The target is a competence protein from Gracilibacillus.

Target sequence: MRNNYRITPDTMAIFPLYDAMYQSSILEYDQIISSEERPIDIIQENCLHYGSSYHGRKVAVQHHLEFRQKIPVPIQPTQNIYTFPTQSTTSFDCIWLFFHAIKYIENKEQQSTITFINGQTVNMETSYYTIQKQYNRTGMVKVLMEQLM

Starting nanobody, numbered sequentially along the chain: QVQLVESGGGLVQAGGSLRLSCAASGFTFSNYDDAWFRRAPGKEREFVAAITYYYGLTYYTDSVKGRFTISRDHAKNTVSLQMNSLRPEDTAVYYCARGHIIRRITREEEYDYWGQGTRVTVSA

A model of the two together, with the target as the first chain:
């Protein structure tokens, strides 16, 4: 029986897995969880859980900020939960990072390194420029949502 | 025949260090999550540390954070536990465990393969 993962303030990152049973690895502040849901399915179901569709949220962000691709998504603004994709949301390599959970983004040699608020570090294949841009865009989404609410 | 063999245990004074190693052999696939568990005399086996196959994510029980480091060497097919600043309460038999992509990384019942254990004794 399939269990839906609930995004909470403890959620820090959602990684795609290439496994027969598990499709996502979820990094939380105090644990690591494997889920049978794909990352995009987790995002979409949690958008519905928190009150509106993923598509509607994406279109609203695009309307106000004129982003065209890799759109950051407000999941639950009242709990400060905002997420952004590292690349195309249809890519099997797309990682979803949570704005509140990132402590540092560093450019070390030819690699991006993210340090999360619990001290865990992850090296990313996505460029430093792209990760930093997505982080900054998510900050803009947060300001927008605070103004509209 | 799949096998996990721990080594590196022994007697050490409090404040000392030990490095445990777990050699894996006979496994057809490489996509396993690896962990260390321990059992102190008269107690239940408890989670110590884990490292995931995907992305190399690590997690540690609170009592060892900052003192123990789990690592994996793909070339040697080994998982290691560097144990620094050892305390008498770290005295236990340490077990290496391996499972194919674990749902909850700290749950011992989800690990399919276990070593025989290596004894660590920390004297006052």

All structures described here, and all gains, losses and neutral effects, are computational estimates rather than measurements.

## Mutant 1: R103G

R103G removes the side chain of binder Arg103, a CDR3 residue that rests against target Tyr22 and shares a backbone-to-backbone hydrogen bond with target Ser34. Relative to the starting design, the first incumbent, the replacement weakens the predicted association. No reliable pose emerges, but glycine plausibly costs packing and loosens the loop.

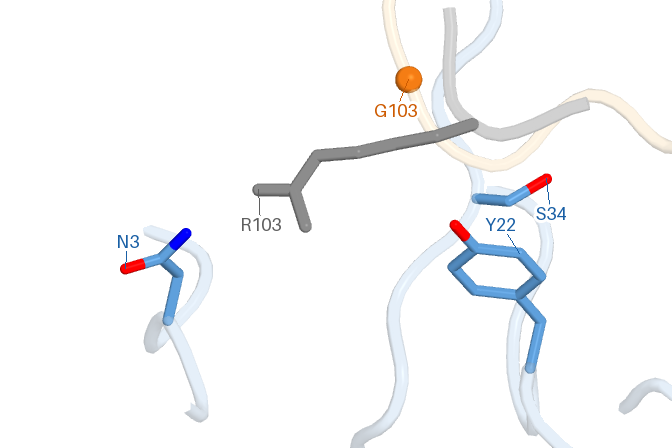
R103G laid onto the incumbent's pose, with the old side chain gray, the new residue orange and target Asn3, Tyr22 and Ser34 blue. Only one of the repeated predictions is pictured each time, with dashes for its possible hydrogen bonds; the text follows the consensus of the predictions, so the two can differ.

## Mutant 2: N31H

N31H replaces Asn31 of the binder's CDR1, which only grazes target Asp19. Should it be adopted, the target is expected to be held about equally tightly. The histidine finds no lasting contact, suggesting a peripheral position, and the incumbent stays.

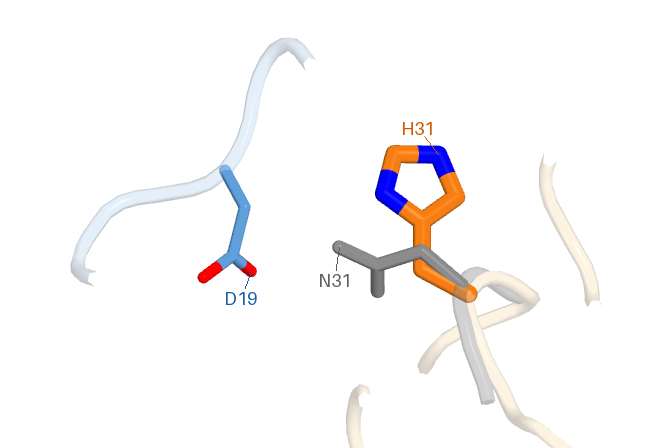
N31H beside target Asp19.

## Mutant 3: Y55F/L57V

Y55F/L57V alters the binder's CDR2, where Tyr55 lies against target Phe15 and hydrogen-bonds to the target Pro16 backbone, and Leu57 touches target Phe15 and Ile32. The computed effect is strongly unfavorable for binding. The mutant cannot be placed with confidence. Loss of the hydroxyl, the shorter reach of valine, or both may be responsible.

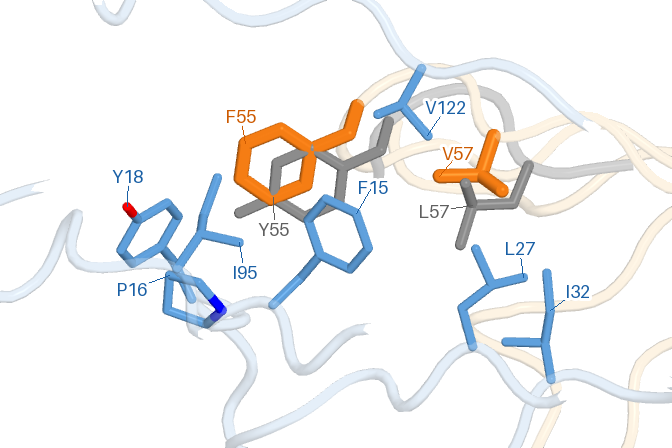
Y55F/L57V near target Phe15, Pro16 and Ile32.

## Mutant 4: Y54F/Y55V/L57I

Y54F/Y55V/L57I changes the same two residues over target Phe15, plus binder Tyr54, which contacts target Leu17 and Tyr18 and hydrogen-bonds to the latter's backbone. In predicted binding, the mutant is far inferior to the incumbent. Its pose is uncertain. All three side chains are hydrophobic, so the site may also depend on shape and on the tyrosine hydroxyls.

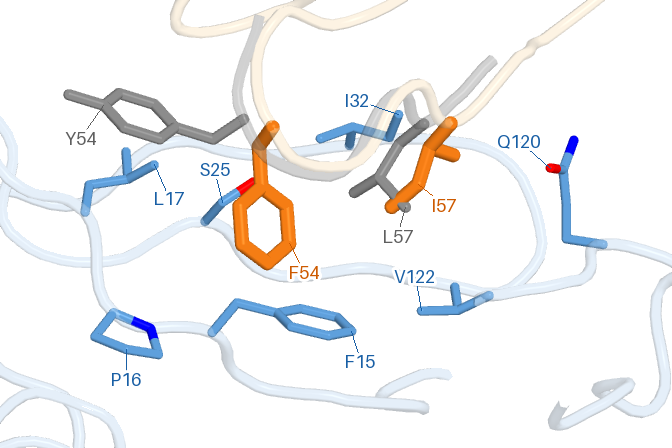
Y54F/L57I near target Phe15, Leu17 and Ile32.

## Mutant 5: Y59R/R103E

Y59R/R103E replaces CDR2 Tyr59, which lies along target Asp30, Gln31 and Ile32 and hydrogen-bonds to the Asp30 backbone, and reverses the charge of binder Arg103 beside target Tyr22. The calculation suggests better binding, and both replacements are carried forward.

Both new residues keep the old contacts, except the packing with target Gln31, which now forms hydrogen bonds with binder Ile105 and Thr106. Elsewhere, some packing with target Tyr18 and Asp19 is lost, and binder Asp62 nears the like-charged target Asp30. Arginine may suit this acidic neighborhood, although neither replacement is tested alone.

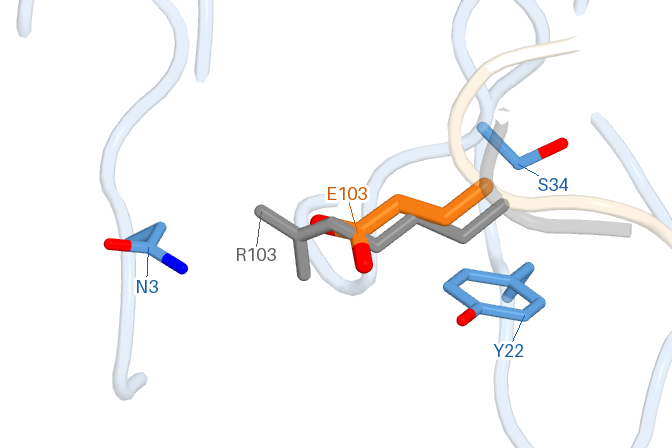
R103E with target Asn3, Tyr22 and Ser34.

## Mutant 6: Y54I/I101W/E103L

Y54I/I101W/E103L exchanges binder Tyr54, against target Leu17, and CDR3 Ile101 and Glu103, both against target Tyr22. Binding drops sharply in the model. No dependable pose is found. Losing the tyrosine or crowding the loop with tryptophan could each contribute.

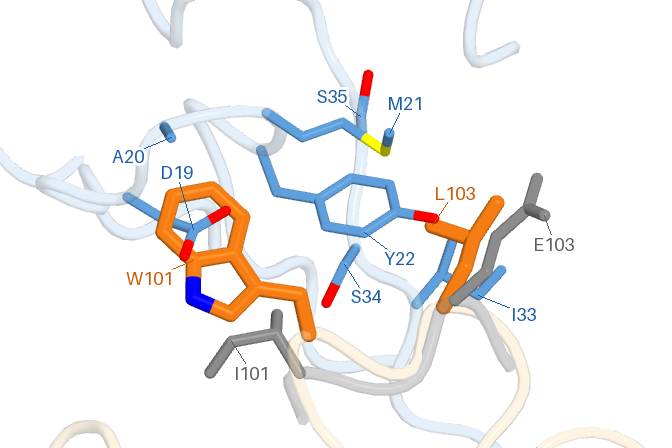
I101W/E103L laid onto the incumbent's pose near target Asp19, Tyr22 and Ser34.

## Mutant 7: N31S

N31S shortens binder Asn31, still at the fringe of target Asp19. Relative to the incumbent, the predicted association is essentially unaltered, and the replacement is not kept. Serine makes no persistent contact, although binder Tyr54 regains target Tyr18. As with histidine, the position seems to matter little.

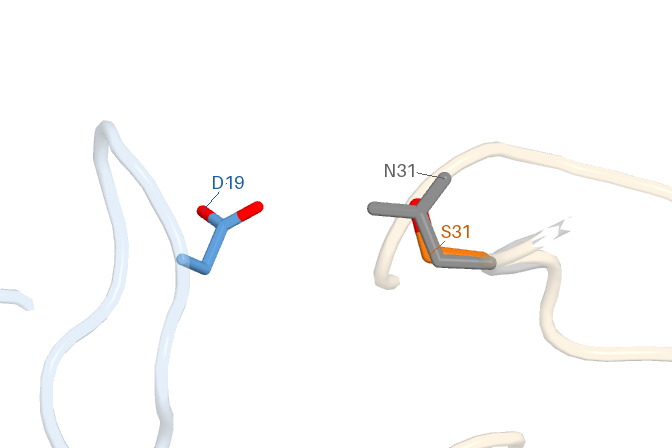
N31S beside target Asp19.

## Mutant 8: Y55F/R104S

Y55F/R104S takes the hydroxyl from binder Tyr55, which touches target Phe15 and Leu17 and bonds to the Pro16 backbone, and shortens CDR3 Arg104, which leans on target Ile33. Should the pair be adopted, the target is predicted to be held much more weakly. The binding mode is unresolved. A second loss involving Y55F hints that the hydroxyl matters, but serine may also forfeit packing.

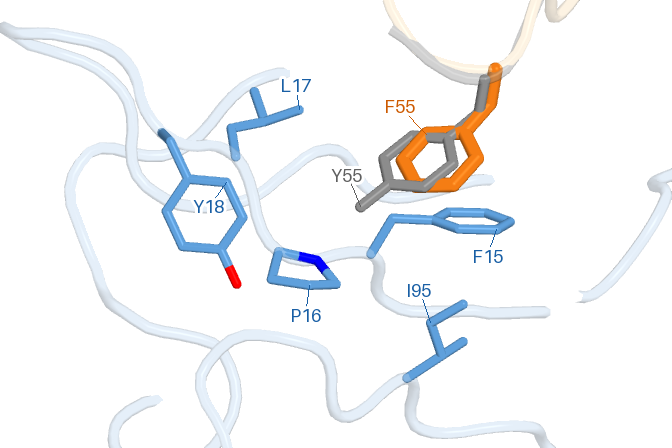
Y55F with target Phe15, Pro16 and Leu17.

## Mutant 9: L57H/E103W

L57H/E103W replaces binder Leu57, on target Phe15 and Ile32, and binder Glu103, at target Tyr22 and Ser34. The modelled effect on binding is highly unfavorable. With no trustworthy pose, the cause is conjectural: histidine may be too polar for the hydrophobic patch, or tryptophan too bulky for its site.

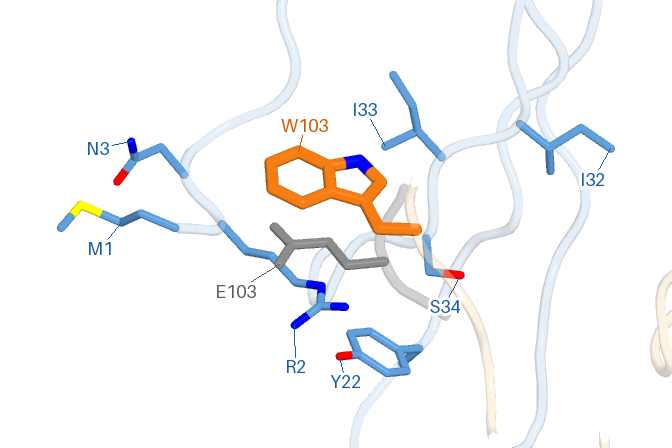
E103W near target Asn3, Tyr22 and Ser34.

## Mutant 10: T52L/T106L

T52L/T106L enlarges two binder threonines: CDR2 Thr52, touching target Ile32, and CDR3 Thr106, hydrogen-bonded to target Gln31 through both backbone and side chain. The pair is expected to make the binder far inferior to the incumbent. The complex is poorly defined. Leucine cannot form a side-chain hydrogen bond and may overfill either position.

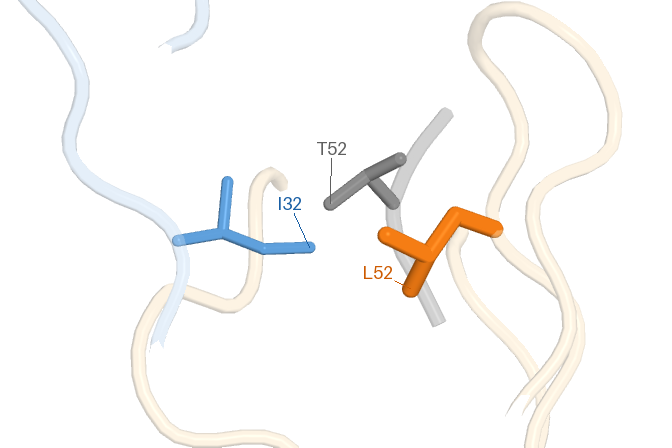
T52L beside target Ile32.

## Mutant 11: R59K/E103V

R59K/E103V changes binder Arg59, on target Asp30 and Ile32, and binder Glu103, at target Tyr22 and Ser34. The calculation suggests roughly unchanged binding, so the incumbent stands.

Lysine keeps target Asp30 but leaves Ile32, while valine preserves both of glutamate's contacts, implying that they need no particular charge. Hydrogen bonds to target Gln31 are lost, perhaps offset as binder Leu57 reaches target Gln120 and binder His100 bonds to target Asp19.

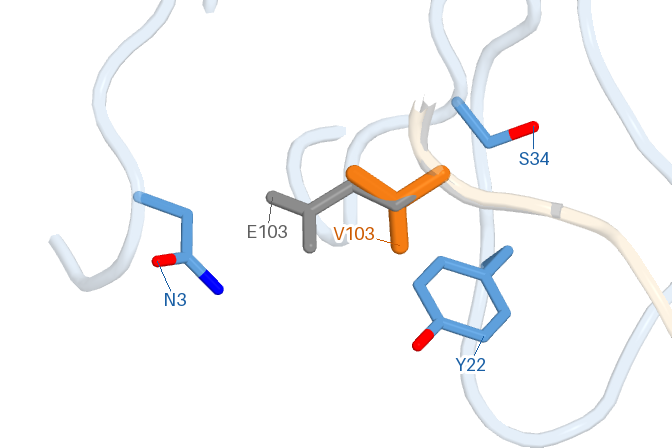
E103V with target Asn3, Tyr22 and Ser34.

## Mutant 12: Y55R/H100S

Y55R/H100S replaces binder Tyr55, which engages target Phe15, Pro16 and Leu17, and CDR3 His100, which just brushes target Asp19. Modelled binding falls.

Arginine still touches target Phe15 but trades Pro16 and Leu17 for a hydrogen bond to the target Asn123 backbone. Serine has no stable partner, and binder Thr58 loses a hydrogen bond to target Gln120. A flexible cation is probably a poor substitute for the tyrosine ring, though H100S may share responsibility.

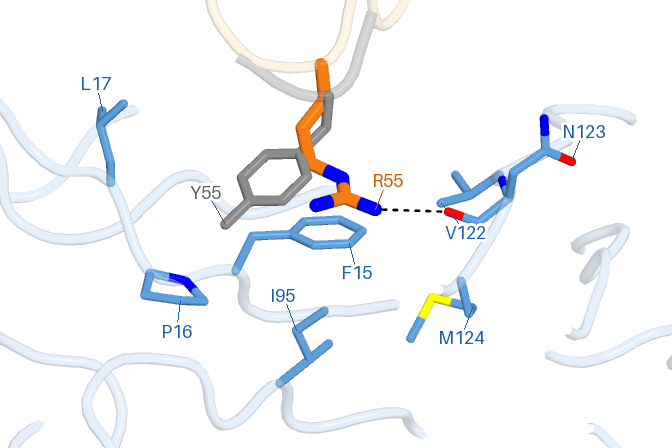
Y55R near target Phe15, Pro16, Leu17 and Asn123.

## Mutant 13: T58Y/I102V/E103R

T58Y/I102V/E103R alters CDR2 Thr58, hydrogen-bonded to target Gln120, and CDR3 Ile102 and Glu103, whose backbones bond to target Ser34. Relative to the incumbent, the set strengthens the predicted association and is carried forward.

The tyrosine keeps the backbone bond to target Gln120, lies against that residue and adds hydrogen bonds to the target Gly119 and Thr121 backbones. Both bonds to target Ser34 persist, although the restored arginine does not pack against target Tyr22. Binder Leu57 reaches target Gln120, and binder Arg59 forms a salt bridge with target Asp30. The broader CDR2 footprint is a likely reason, but no replacement is isolated.

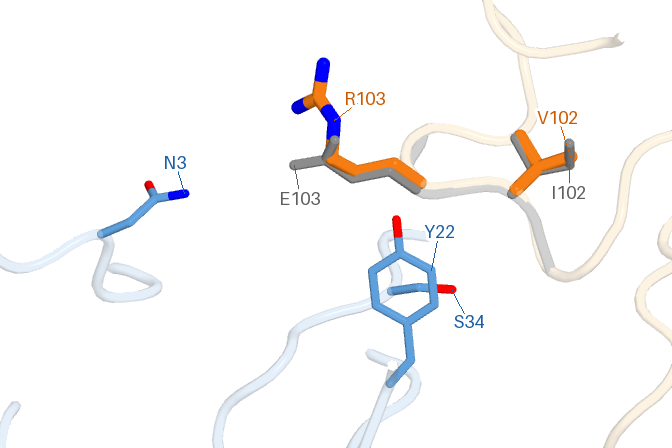
I102V/E103R with target Asn3, Tyr22 and Ser34.

## Mutant 14: Y58T/R59Y/V102P

Y58T/R59Y/V102P reverts binder Tyr58, on target Gln120, and binder Arg59, paired with target Asp30, and puts proline at position 102 beside target Ser34. Should these be adopted, the target is expected to be held more weakly.

Proline retains the backbone bond to target Ser34. The salt bridge, the packing against target Gln120 and the bonds to target Gly119 and Thr121 disappear, which seems to outweigh new CDR3 contacts with target Leu17 and Asp19.

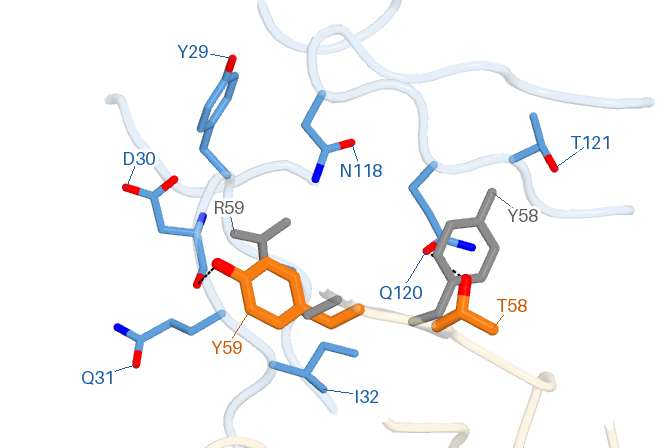
Y58T/R59Y near target Asp30, Ile32, Gln120 and Thr121.

## Mutant 15: L57M

L57M replaces binder Leu57, now touching target Phe15, Ile32 and Gln120. The computed effect is favorable for binding, and the mutant becomes the incumbent.

Methionine keeps those partners and adds target Leu27 and Val122, so its longer, unbranched chain probably fills the hydrophobic patch more completely. Binder Tyr54 gains packing and a hydrogen bond with target Asp19. Binder Arg59 exchanges its salt bridge and hydrogen bond with target Asp30 for a bond to the target Glu28 backbone.

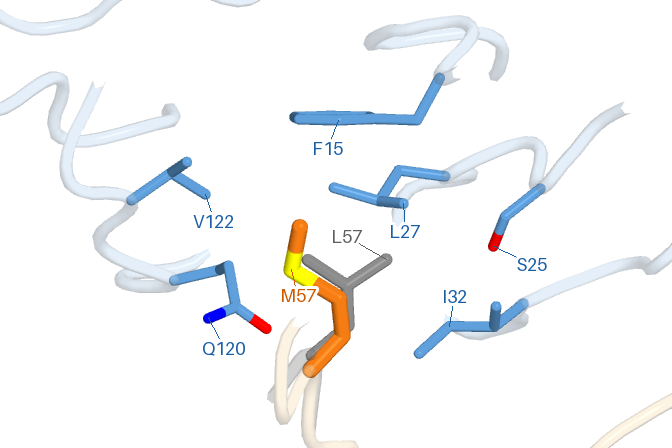
L57M among target Phe15, Leu27, Ile32, Gln120 and Val122.

## Mutant 16: M57N/R103F

M57N/R103F replaces binder Met57, in the patch around target Phe15, and binder Arg103, whose backbone pairs with target Ser34. For binding, the mutant is predicted to be far inferior to the incumbent. It settles into no convincing pose. Short, polar asparagine probably suits the patch badly, though an effect of phenylalanine cannot be excluded.

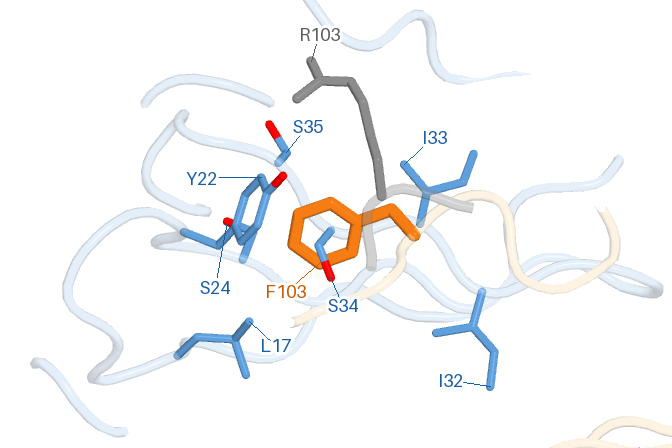
R103F laid onto the incumbent's pose near target Tyr22, Ile32 and Ser34.

## Mutant 17: Y54L

Y54L replaces binder Tyr54, which contacts target Leu17 and Asp19 and hydrogen-bonds to the latter. The calculation suggests much poorer binding. Leucine retains only target Leu17, with which neighboring binder Tyr55 loses contact. This single replacement indicates that hydrophobicity is insufficient here, and that the tyrosine's reach, hydroxyl or both are important.

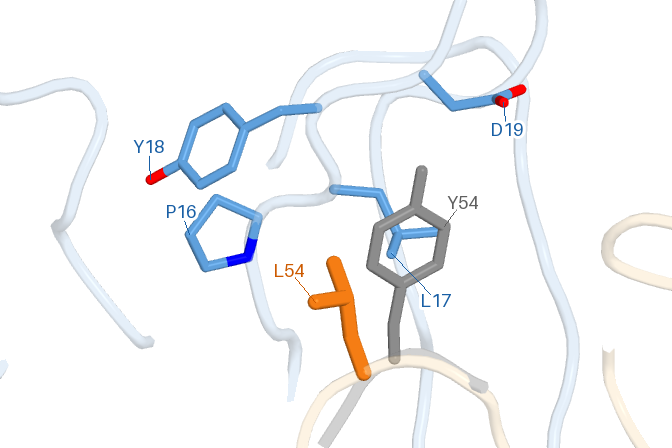
Y54L with target Pro16, Leu17, Tyr18 and Asp19.

## Mutant 18: G56S/M57L/Y58T

G56S/M57L/Y58T changes CDR2 Gly56, which has no regular target contact, and reverts binder Met57 and Tyr58, which cover the target's Phe15 patch and Gln120. Binding drops, according to the model.

Serine merely skims target Gln120, leucine withdraws from target Leu27, Gln120 and Val122, and threonine lacks the bond to target Thr121. Binder Tyr54 also loses its hydrogen bond to target Asp19. The result agrees with the earlier preference for methionine, though all three replacements may contribute.

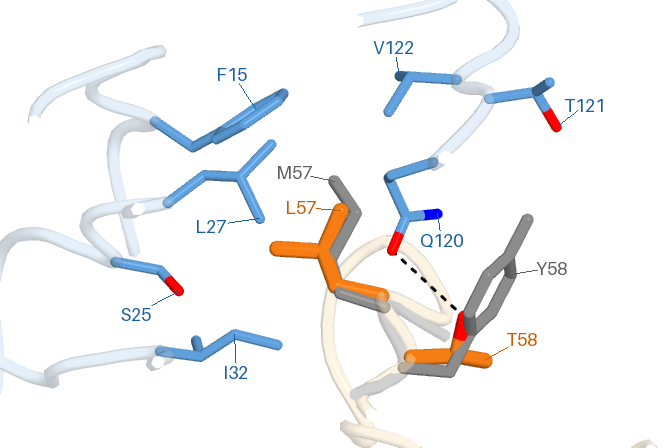
M57L/Y58T near target Phe15, Leu27, Gln120, Thr121 and Val122.

## The final design and the target's preferences

The best design is mutant 15, which carries L57M/T58Y/Y59R/I102V and is predicted to bind far better than the starting nanobody, with a confidently modelled interface.

Final sequence: QVQLVESGGGLVQAGGSLRLSCAASGFTFSNYDDAWFRRAPGKEREFVAAITYYYGMYRYTDSVKGRFTISRDHAKNTVSLQMNSLRPEDTAVYYCARGHIVRRITREEEYDYWGQGTRVTVSA

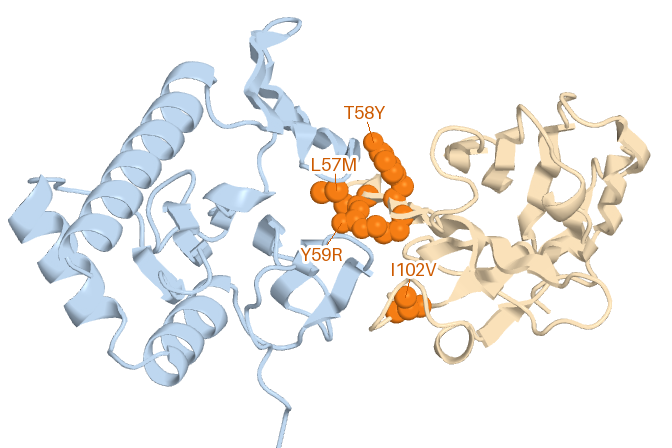
The final complex, with the target pale blue, the binder pale orange and the side chains that differ from the start as orange spheres.

The predictions favor a binder whose CDR2 combines hydrophobic packing with hydrogen bonds. They prefer tyrosine at position 54, against target Leu17 and Asp19, and apparently at 55, along target Phe15 to Leu17, although that position is never changed alone. Position 57 is best served by a long, flexible hydrophobic side chain, with methionine ahead of leucine. Tyrosine at 58, on target Gln120, and arginine at 59, along the acidic stretch around target Asp30, are favored on the evidence of combined replacements.

CDR3 works largely through its backbone, with binder positions 102, 103, 105 and 106 hydrogen-bonding to the target strand from Gln31 to Ser34, while binder Ile101 packs against target Tyr22. Position 103 keeps its backbone bond with arginine, glutamate or valine, and neither replacement at CDR1 position 31 makes an appreciable difference.

The predictions argue most directly against leucine at 54 and glycine at 103. Less certainly, because these changes come only in combination, they disfavor removing the hydroxyl at 55, polar or beta-branched residues at 57, large hydrophobic replacements at 101 and 103, and leucine in place of the threonines at 52 and 106.